# Varying a minibinder against methionine aminopeptidase

The target is methionine aminopeptidase from Bacillota.

Target sequence: MAVTIKSSQEIELMRQAGKILAKVHEGLKKELKPGMSTLDIDRIGEEMIRSFGCEPSFKNYQGYPASVCVSINEEVVHGIPRKDRIIEEGDIVSLDTGVIYKGYQSDAARTHGVGEITEDARLLIERTRQSFFEGMKYAVAGNHLHDISGAIGDYAESFGYGVVRDLCGHGIGTHMHEDPEIPNYRKFRRGIKLRAGMTLAVEPMINLGTERVVWMDDDWTVVTQDMDLSAHYENTILIREGKPEILSLTDSEIAEGIWSNDPIL

Starting binder: MEELVEKLKKVAEEEGVGEEFLVGVKMFRQQYKKLVNKEERDFKRFRKLIAYLERLAERFKDNELIVSALKELVAEAKKVLAEAEAQ

Folding the sequences together gives this model.
């Protein structure tokens, strides 16, 4: 299937979508406290999205009932917000949401510790994020898709973590899910050649233990098979001739200096 | 062990806890059965499932019925693990 190349006007729309989504993620991070329900988080996130004049990407998407996926501890992805699901001190919470800005999608996820968390949890979160940036070293036009995948997976596996295989990143544009699929682990073949103007959602999902997962009976929530912790880090990115542009990078991450979108090359 | 698992499930239902709780208990029971039947034993995974039950006990620390049932299950699970490792 053909992977789309975005025009300069489409890219600018996707930049705006990503920037808005980054602000939503910053707001959610600030609001996240022990005692909140996952429904409270969803309500806050949906309100923020709509306040920017955007639509929530996930609401009613393939039957998903909420605007923010809230996944706690052993929940990898797609946790359904509920009034009776309470965030507690010591949890790690993965927030995944997207916005639609003038018909263009954005998708991003962050895992946050709530209060005092274990050293294992802290390292998992940090290293899951770093696995994404190891992949970004290869997200350059002329490289191949699975160069990204391999860099992510090799980094995470070097610590003995399980890399989720049943779920992957994806192309993104006017549709939330477009070609290509983007594994988070090393593949034997190189995959498609990366071209400037491709827009991709790259999303490591890294487990403290086994790589294996199970779907819950709610038909959405994915948990680790050993019920150990999972972390999720995702951005929407633009492939360029040089280093990629990360469209959903947050103000806090910019201030940390973790990445610069300056097109050095 | 089945009696403790069924007791926990009943208490959980009566106390209105979420379905995710029961999925974790199901995963634990499956691994327990493999351990005692000497079928594809995975001591590392079983230890992780015990740790999960301990996290649940902390999560529900203000619910004495839930905590009591979880502590009984954890104590039995640790005993079974120790016996299986000695074989």
């Amino acid at each position: 299937m053909a992977v789309t190349i975005k025009s300069s006007q489409e890219i600018e729309l996707m930049r705006q979508a990503g920037k808005i989504l980054a602000k939503v993620h910053e707001g959610l991070k600030k609001e996240l406290k022990p005692g909140m329900s996952t429904l409270d988080i969803d309500r806050i996130g949906e309100e923020m999205i709509r306040s920017f004049g955007c639509e929530p990407s996930f609401k009613n998407y393939q039957g998903y009932p909420a605007s923010v996926c809230v996944s706690i501890n052993e929940e990898v992805v797609h946790g359904i917000p509920r009034k009776d699901r309470i965030i507690e001190e010591g949890d790690i919470v993965s927030l995944d949401t997207g916005v639609i800005y003038k018909g263009y999608q954005s998708d991003a996820a962050r895992t946050h510790g709530v209060g005092e968390i274990t050293e294992d949890a802290r390292l998992l979160i940090e290293r899951t994020r770093q696995s994404f940036f190891e992949g970004m070293k290869y997200a350059v036009a002329g490289n191949h898709l699975h160069d990204i995948s391999g860099a992510i997976g090799d980094y995470a596996e070097s610590f003995g973590y399980g890399v989720v295989r049943d779920l992957c990143g994806h192309g993104i544009g006017t549709h939330m899910h477009e070609d290509p699929e983007i594994p988070n682990y090393r593949k034997f073949r190189r995959g498609i050649k990366l071209r400037a103007g491709m827009t991709l959602a790259v999303e490591p999902m890294i487990n403290l233990g086994t790589e294996r997962v199970v779907w819950m009976d709610d038909d959405w929530t994915v948990v680790t098979q050993d019920m150990d912790l999972s972390a999720h880090y995702e951005n929407t990115i633009l492939i360029r001739e040089g280093k990629p542009e990360i469209l959903s990078l947050t103000d806090s991450e910019i201030a940390e200096g973790i990445w610069s979108n300056d097109p050095i090359l | 062990m089945e009696e403790l698992v069924e007791k926990l499930k009943k208490v959980a239902e009566e106390e209105g806890v979420g379905e995710e709780f029961l999925v974790g208990v199901k995963m634990f029971r499956q691994q327990y059965k493999k351990l005692v039947n000497k079928e594809e034993r995975d001591f590392k995974r079983f230890r992780k499932l015990i740790a999960y039950l301990e996290r649940l006990a902390e999560r529900f620390k203000d619910n004495e019925l839930i905590v009591s049932a979880l502590k009984e299950l954890v104590a039995e699970a640790k005993k079974v693990l120790a016996e299986a490792e000695a074989q």

Every structure and binding effect described here is predicted by computation rather than measured.

## 1. Leu49 to Val

Binder Leu49 to Val is evaluated against the starting design, our first baseline, and the prediction is unfavorable. Leu49, on helix 3, rests against target Asp226 and Met227. The variant cannot be placed confidently on the target, but the shorter, beta-branched valine may fail to reach that surface.

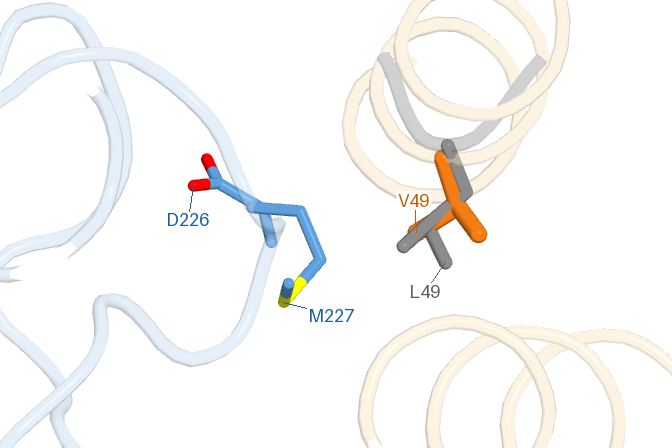
Leu49 to Val, with the old side chain gray, the new one orange, and target Asp226 and Met227 blue. These views use one predicted model apiece and draw its polar contacts as dashes; the discussion ignores those that don't recur across predictions.

## 2. Arg55 to Thr

If we change binder Arg55 to Thr, we expect looser binding. From helix 3, arginine hydrogen-bonds to the backbone of target Met227. Threonine is probably too short to do so, although the variant's position is uncertain.

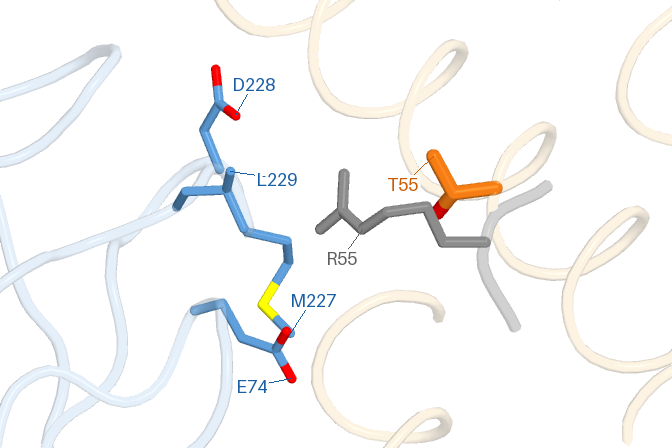
Arg55 to Thr, with target Glu74, Met227 and Asp228.

## 3. Lys48 to Tyr and Arg59 to His

Relative to the baseline, Lys48 to Tyr with Arg59 to His is predicted to bind worse. On binder helix 3, Lys48 lies against target Asp226 and forms a salt bridge with Asp228. Arg59 pairs with target Asp91 and hydrogen-bonds to the Ile86 backbone. No reliable pose emerges, and losing either positive charge could be responsible.

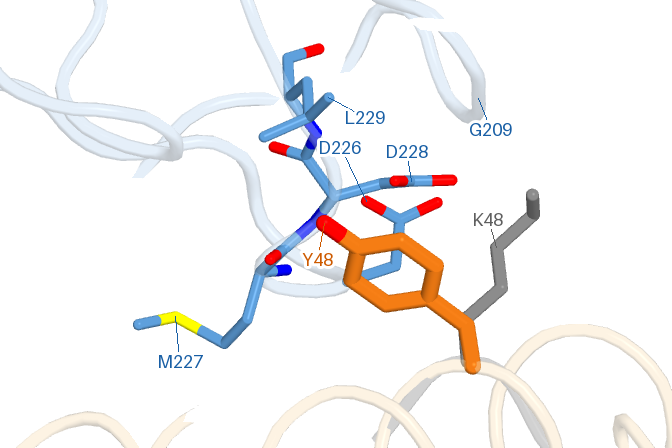
Lys48 to Tyr, laid onto the baseline pose, with target Asp226 and Asp228.

## 4. Glu20 to Asp and Lys48 to Tyr

Once Glu20 to Asp and Lys48 to Tyr are made, the modelled interaction is undermined. Binder Glu20, on helix 2, pairs with target Arg82 and Arg85. Aspartate keeps that charge with less reach, while tyrosine again removes the charge facing target Asp228. The resulting arrangement is unclear, and neither change is isolated.

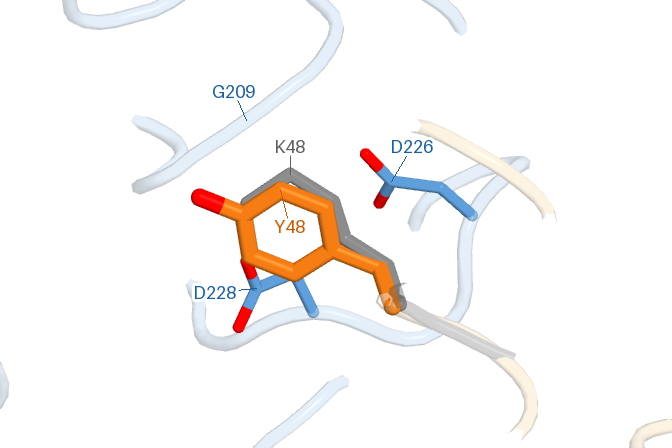
Lys48 to Tyr, laid onto the baseline pose, with target Gly209, Asp226 and Asp228.

## 5. Glu20 to Gln

The computed verdict on Glu20 to Gln is essentially unchanged binding. The neutral amide gives up the salt bridges to target Arg82 and Arg85, instead hydrogen-bonding to target Glu74 and touching Glu75 and Met216. These contacts may offset the loss. The starting design remains the baseline.

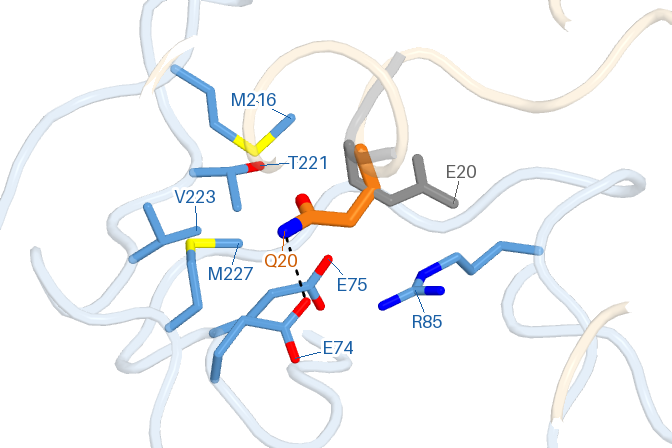
Glu20 to Gln, with target Glu74, Glu75, Arg85 and Met216.

## 6. Met27 to Phe and Tyr52 to Met

Met27 to Phe and Tyr52 to Met are evaluated together, and the predicted effect is unfavorable. Binder Met27, on helix 2, contacts target Val214 and Met227, while Tyr52, on helix 3, meets target Glu74 and Met227. With no dependable pose, we can only suppose that adding one rigid ring or removing the other spoils the fit.

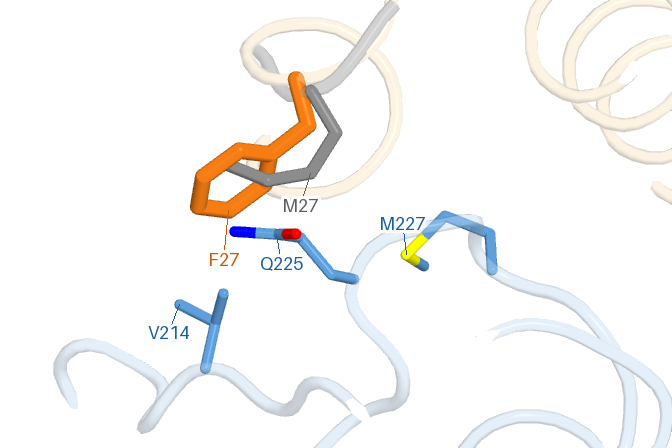
Met27 to Phe, laid onto the baseline pose, with target Val214, Gln225 and Met227.

## 7. Leu49 to His and Arg55 to Glu

If we introduce Leu49 to His and Arg55 to Glu, we see looser predicted binding. Histidine is polar where leucine lay against target Asp226 and Met227, and glutamate cannot donate arginine's hydrogen bond to the target backbone. Either could hurt, but the complex is too uncertain to say which.

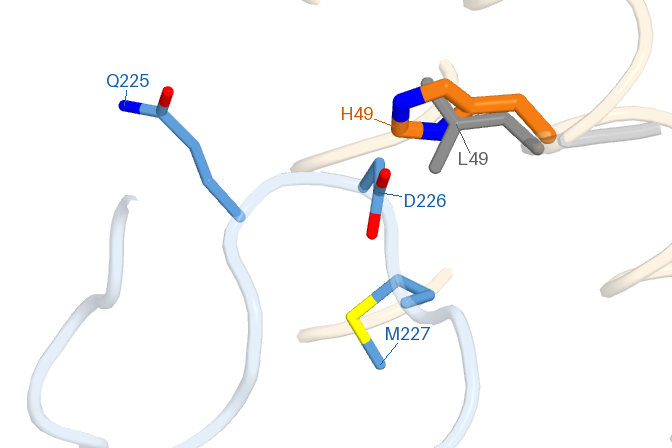
Leu49 to His, laid onto the baseline pose, with target Asp226 and Met227.

## 8. Met27 to Phe and Arg59 to Met

Compared with the baseline, Met27 to Phe with Arg59 to Met is expected to bind worse. Phenylalanine may crowd target Val214, and methionine cannot reproduce arginine's salt bridge to target Asp91. The pose is unresolved, and since Phe27 again comes with another change, it cannot be singled out.

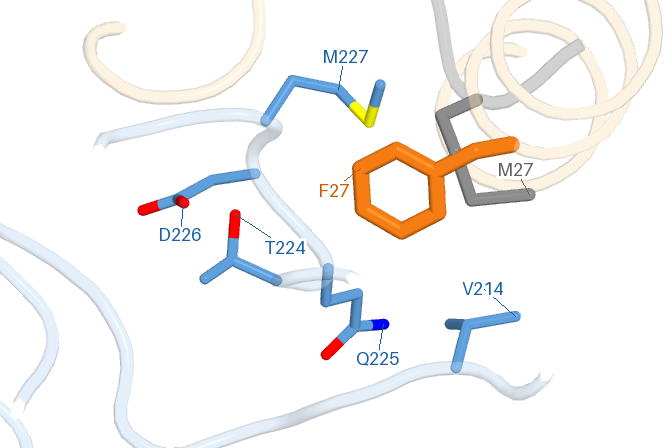
Met27 to Phe, with target Val214, Gln225 and Met227.

## 9. Arg45 to Leu

Once binder Arg45 is changed to Leu, the predicted interaction is greatly strengthened. This helix 3 arginine hydrogen-bonds to target Gln225 and touches Asp226, but sits near the target's positively charged Arg212. Leucine lies against both Gln225 and Asp226 without that repulsion, which plausibly outweighs the lost hydrogen bond. Even polar residues offer carbon atoms to pack against. This variant becomes the baseline.

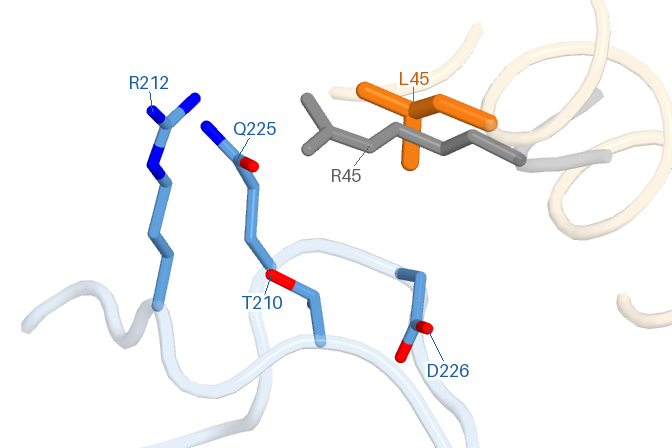
Arg45 to Leu, with target Arg212, Gln225 and Asp226.

## 10. Glu20 to Asp

The verdict on Glu20 to Asp alone is about the same predicted binding. The shorter acid keeps its salt bridge to target Arg85 but loses Arg82, and binder Arg59 stops packing against target Glu88. Position 20 appears tolerant, and the baseline keeps glutamate.

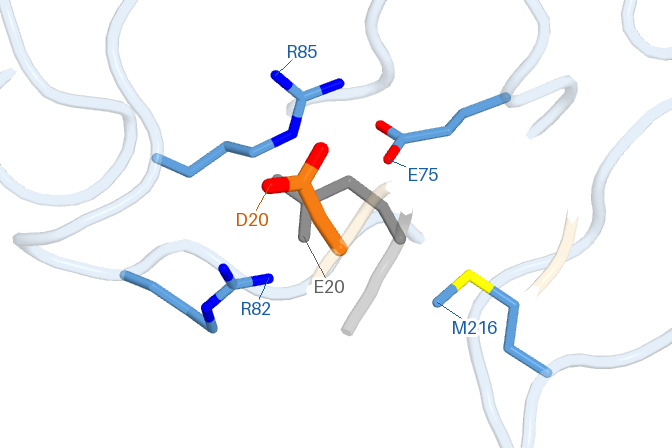
Glu20 to Asp, with target Arg82 and Arg85.

## 11. Leu49 to Glu

Leu49 to Glu is evaluated, and the computed call is strongly unfavorable. An acid replaces the leucine beside target Asp226 and Met227, and no trustworthy pose results. Charge repulsion may contribute, though the valine result suggests that leucine's size and shape also matter.

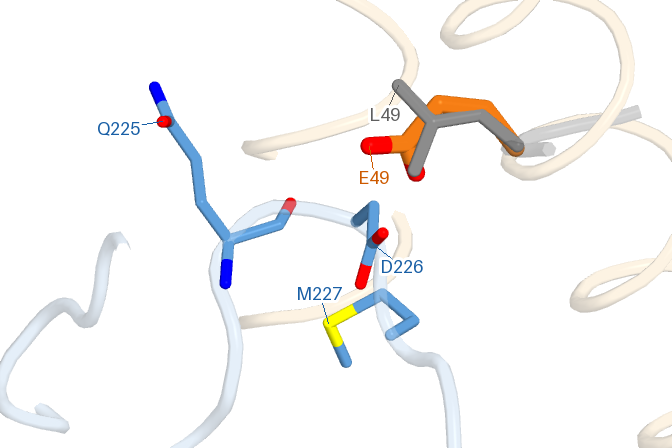
Leu49 to Glu, with target Gln225, Asp226 and Met227.

## 12. Glu19 to Gln and Gly24 to Tyr

If we introduce Glu19 to Gln and Gly24 to Tyr, we expect much looser binding. Binder Glu19, in a loop, has no consistent target partner, while Gly24, on helix 2, just grazes target Met227. A large ring may not fit where glycine sat, but the paired changes and uncertain pose leave that unproven.

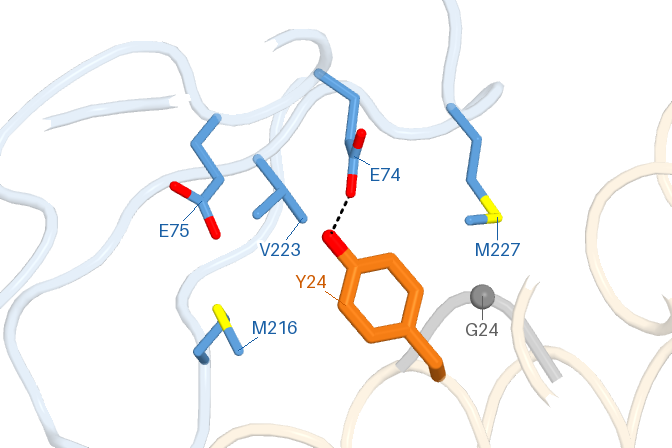
Gly24 to Tyr, with target Glu74, Met216, Val223 and Met227.

## 13. Met27 to Ile

Relative to the baseline, Met27 to Ile is predicted to bind better. Isoleucine keeps the contact with target Val214 and adds Gln225, perhaps because its compact, branched shape fits more snugly. Elsewhere, binder Lys26 and Asp42 gain salt bridges to target Asp217 and Arg212, respectively, while binder Leu49 and Arg59 lose packing against target Met227 and Glu88. Ile27 joins Leu45 in the baseline.

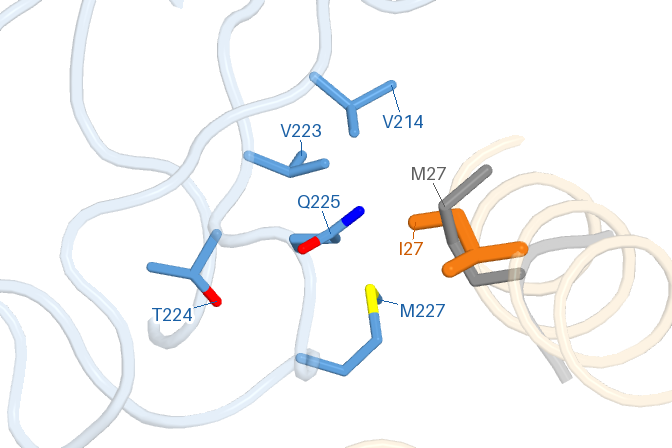
Met27 to Ile, with target Val214 and Gln225.

## 14. Gly24 to Glu

Once Gly24 to Glu is made, the modelled interaction is severely undermined. Glycine only brushes target Met227, and the variant finds no convincing placement. Together with the tyrosine variant, this suggests little room for a side chain here. A residue can matter while making almost no contact.

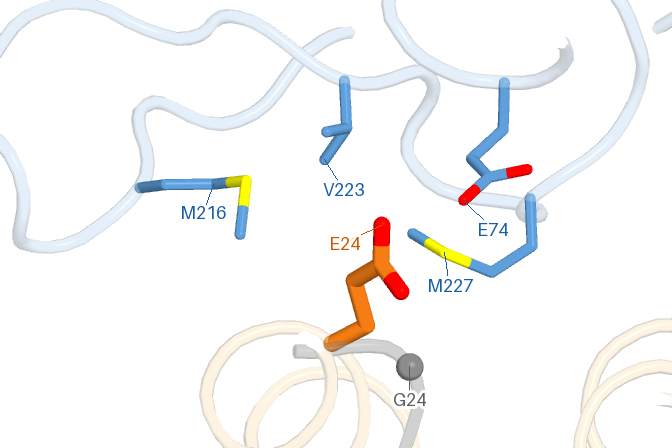
Gly24 to Glu, with target Glu74, Val223 and Met227.

## 15. Arg55 to Glu

The verdict on Arg55 to Glu is reduced predicted binding. The hydrogen bond to the target Met227 backbone disappears, and glutamate finds no lasting partner. Binder Asp42 and Arg59 also lose salt bridges to target Arg212 and Glu88. As with threonine, the likely problem is losing a long hydrogen-bond donor.

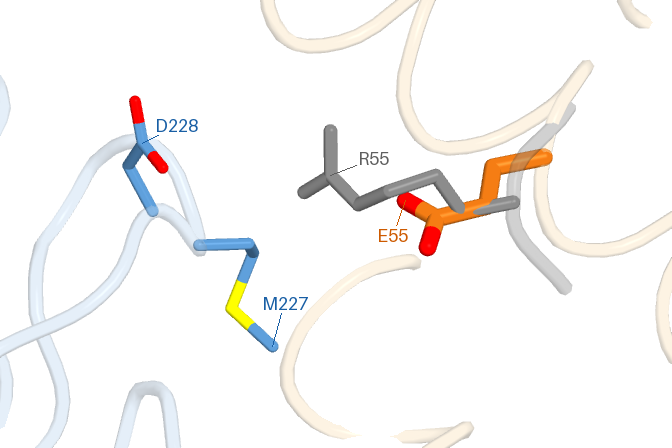
Arg55 to Glu, with target Met227 and Asp228.

## 16. Leu45 to His

Leu45 to His is evaluated, and the prediction is strongly unfavorable. Histidine still touches target Gln225 and Asp226 and adds a hydrogen bond to the Gln225 backbone. Binder Leu49 and Arg59 gain contacts with target Met227 and Asp91, while binder Asp42 loses its bridge to target Arg212. These contacts do not explain so large a drop. Since arginine and histidine both trail leucine, the site may prefer a nonpolar side chain.

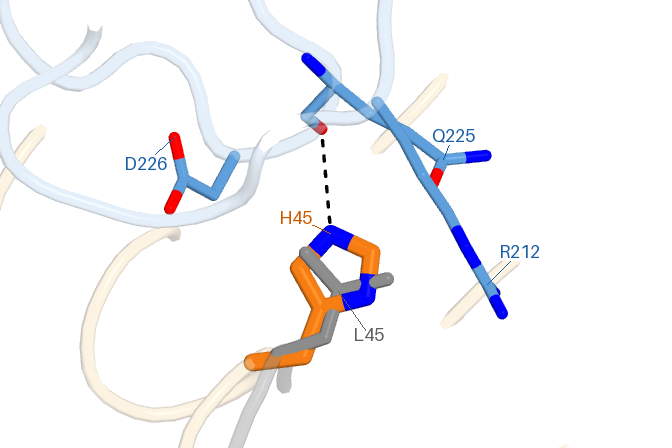
Leu45 to His, with target Arg212, Gln225 and Asp226.

## 17. Glu19 to Asp and Glu20 to Gln

If we introduce Glu19 to Asp and Glu20 to Gln, we see tighter predicted binding. Binder Glu19 only skims target Arg82 and Met216, whereas Asp19 forms a salt bridge with Arg82. Gln20 gives up glutamate's salt bridges but stays against target Arg85. Binder Arg59 gains contacts with target Ile86, Glu88 and Asp91, while binder Asp42 loses its bridge to target Arg212.

Moving the charge pairing to position 19 may seat the binder better. Gln20 alone was neutral on an earlier baseline, but Asp19 is never tried alone, so the credit belongs to the pair. Both are kept.

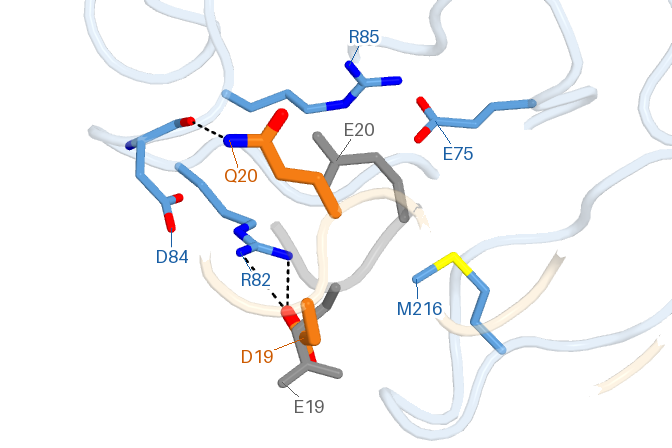
Glu19 to Asp and Glu20 to Gln, with target Arg82, Arg85 and Met216.

## What this target wants from a binder

Variant 17 is the best overall, combining Glu19 to Asp, Glu20 to Gln, Met27 to Ile and Arg45 to Leu. It is predicted to bind far better than the start, with a confidently modelled interface.

Final binder: MEELVEKLKKVAEEEGVGDQFLVGVKIFRQQYKKLVNKEERDFKLFRKLIAYLERLAERFKDNELIVSALKELVAEAKKVLAEAEAQ

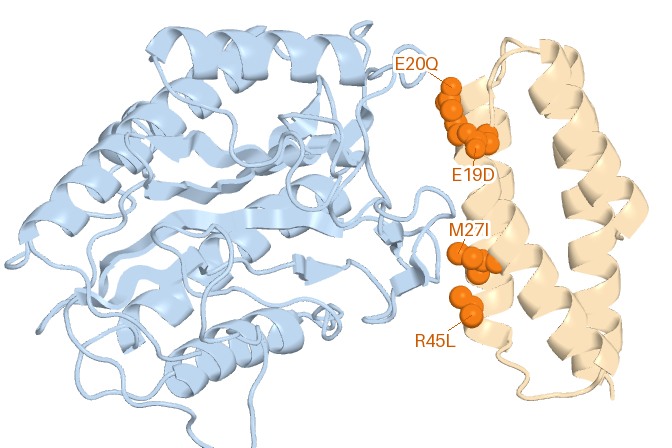
The final complex, with the target pale blue, the binder pale orange, and side chains that differ from the start as orange spheres.

The predictions favor nonpolar packing around target Val214, Met216, Val223 and the stretch from Gln225 to Met227. Single changes support the binder's Ile27, Leu45 and Leu49. Its Val23 and Tyr52 also pack here, though their individual contributions are untested.

Around that patch, they favor long, positively charged binder side chains: Arg55 reaching the target Met227 backbone, Lys48 facing target Asp226 and Asp228, Arg59 facing target Glu88 and Asp91, and Lys26 facing target Asp217. Of these, only Arg55 is tested alone. Near target Arg82 and Arg85, the favored binder pair is Asp19 with Gln20, although position 20 also accepts either acid.

The predictions argue against large side chains at binder position 24, arginine or histidine at 45, valine or an acid at 49, and short or acidic replacements for Arg55.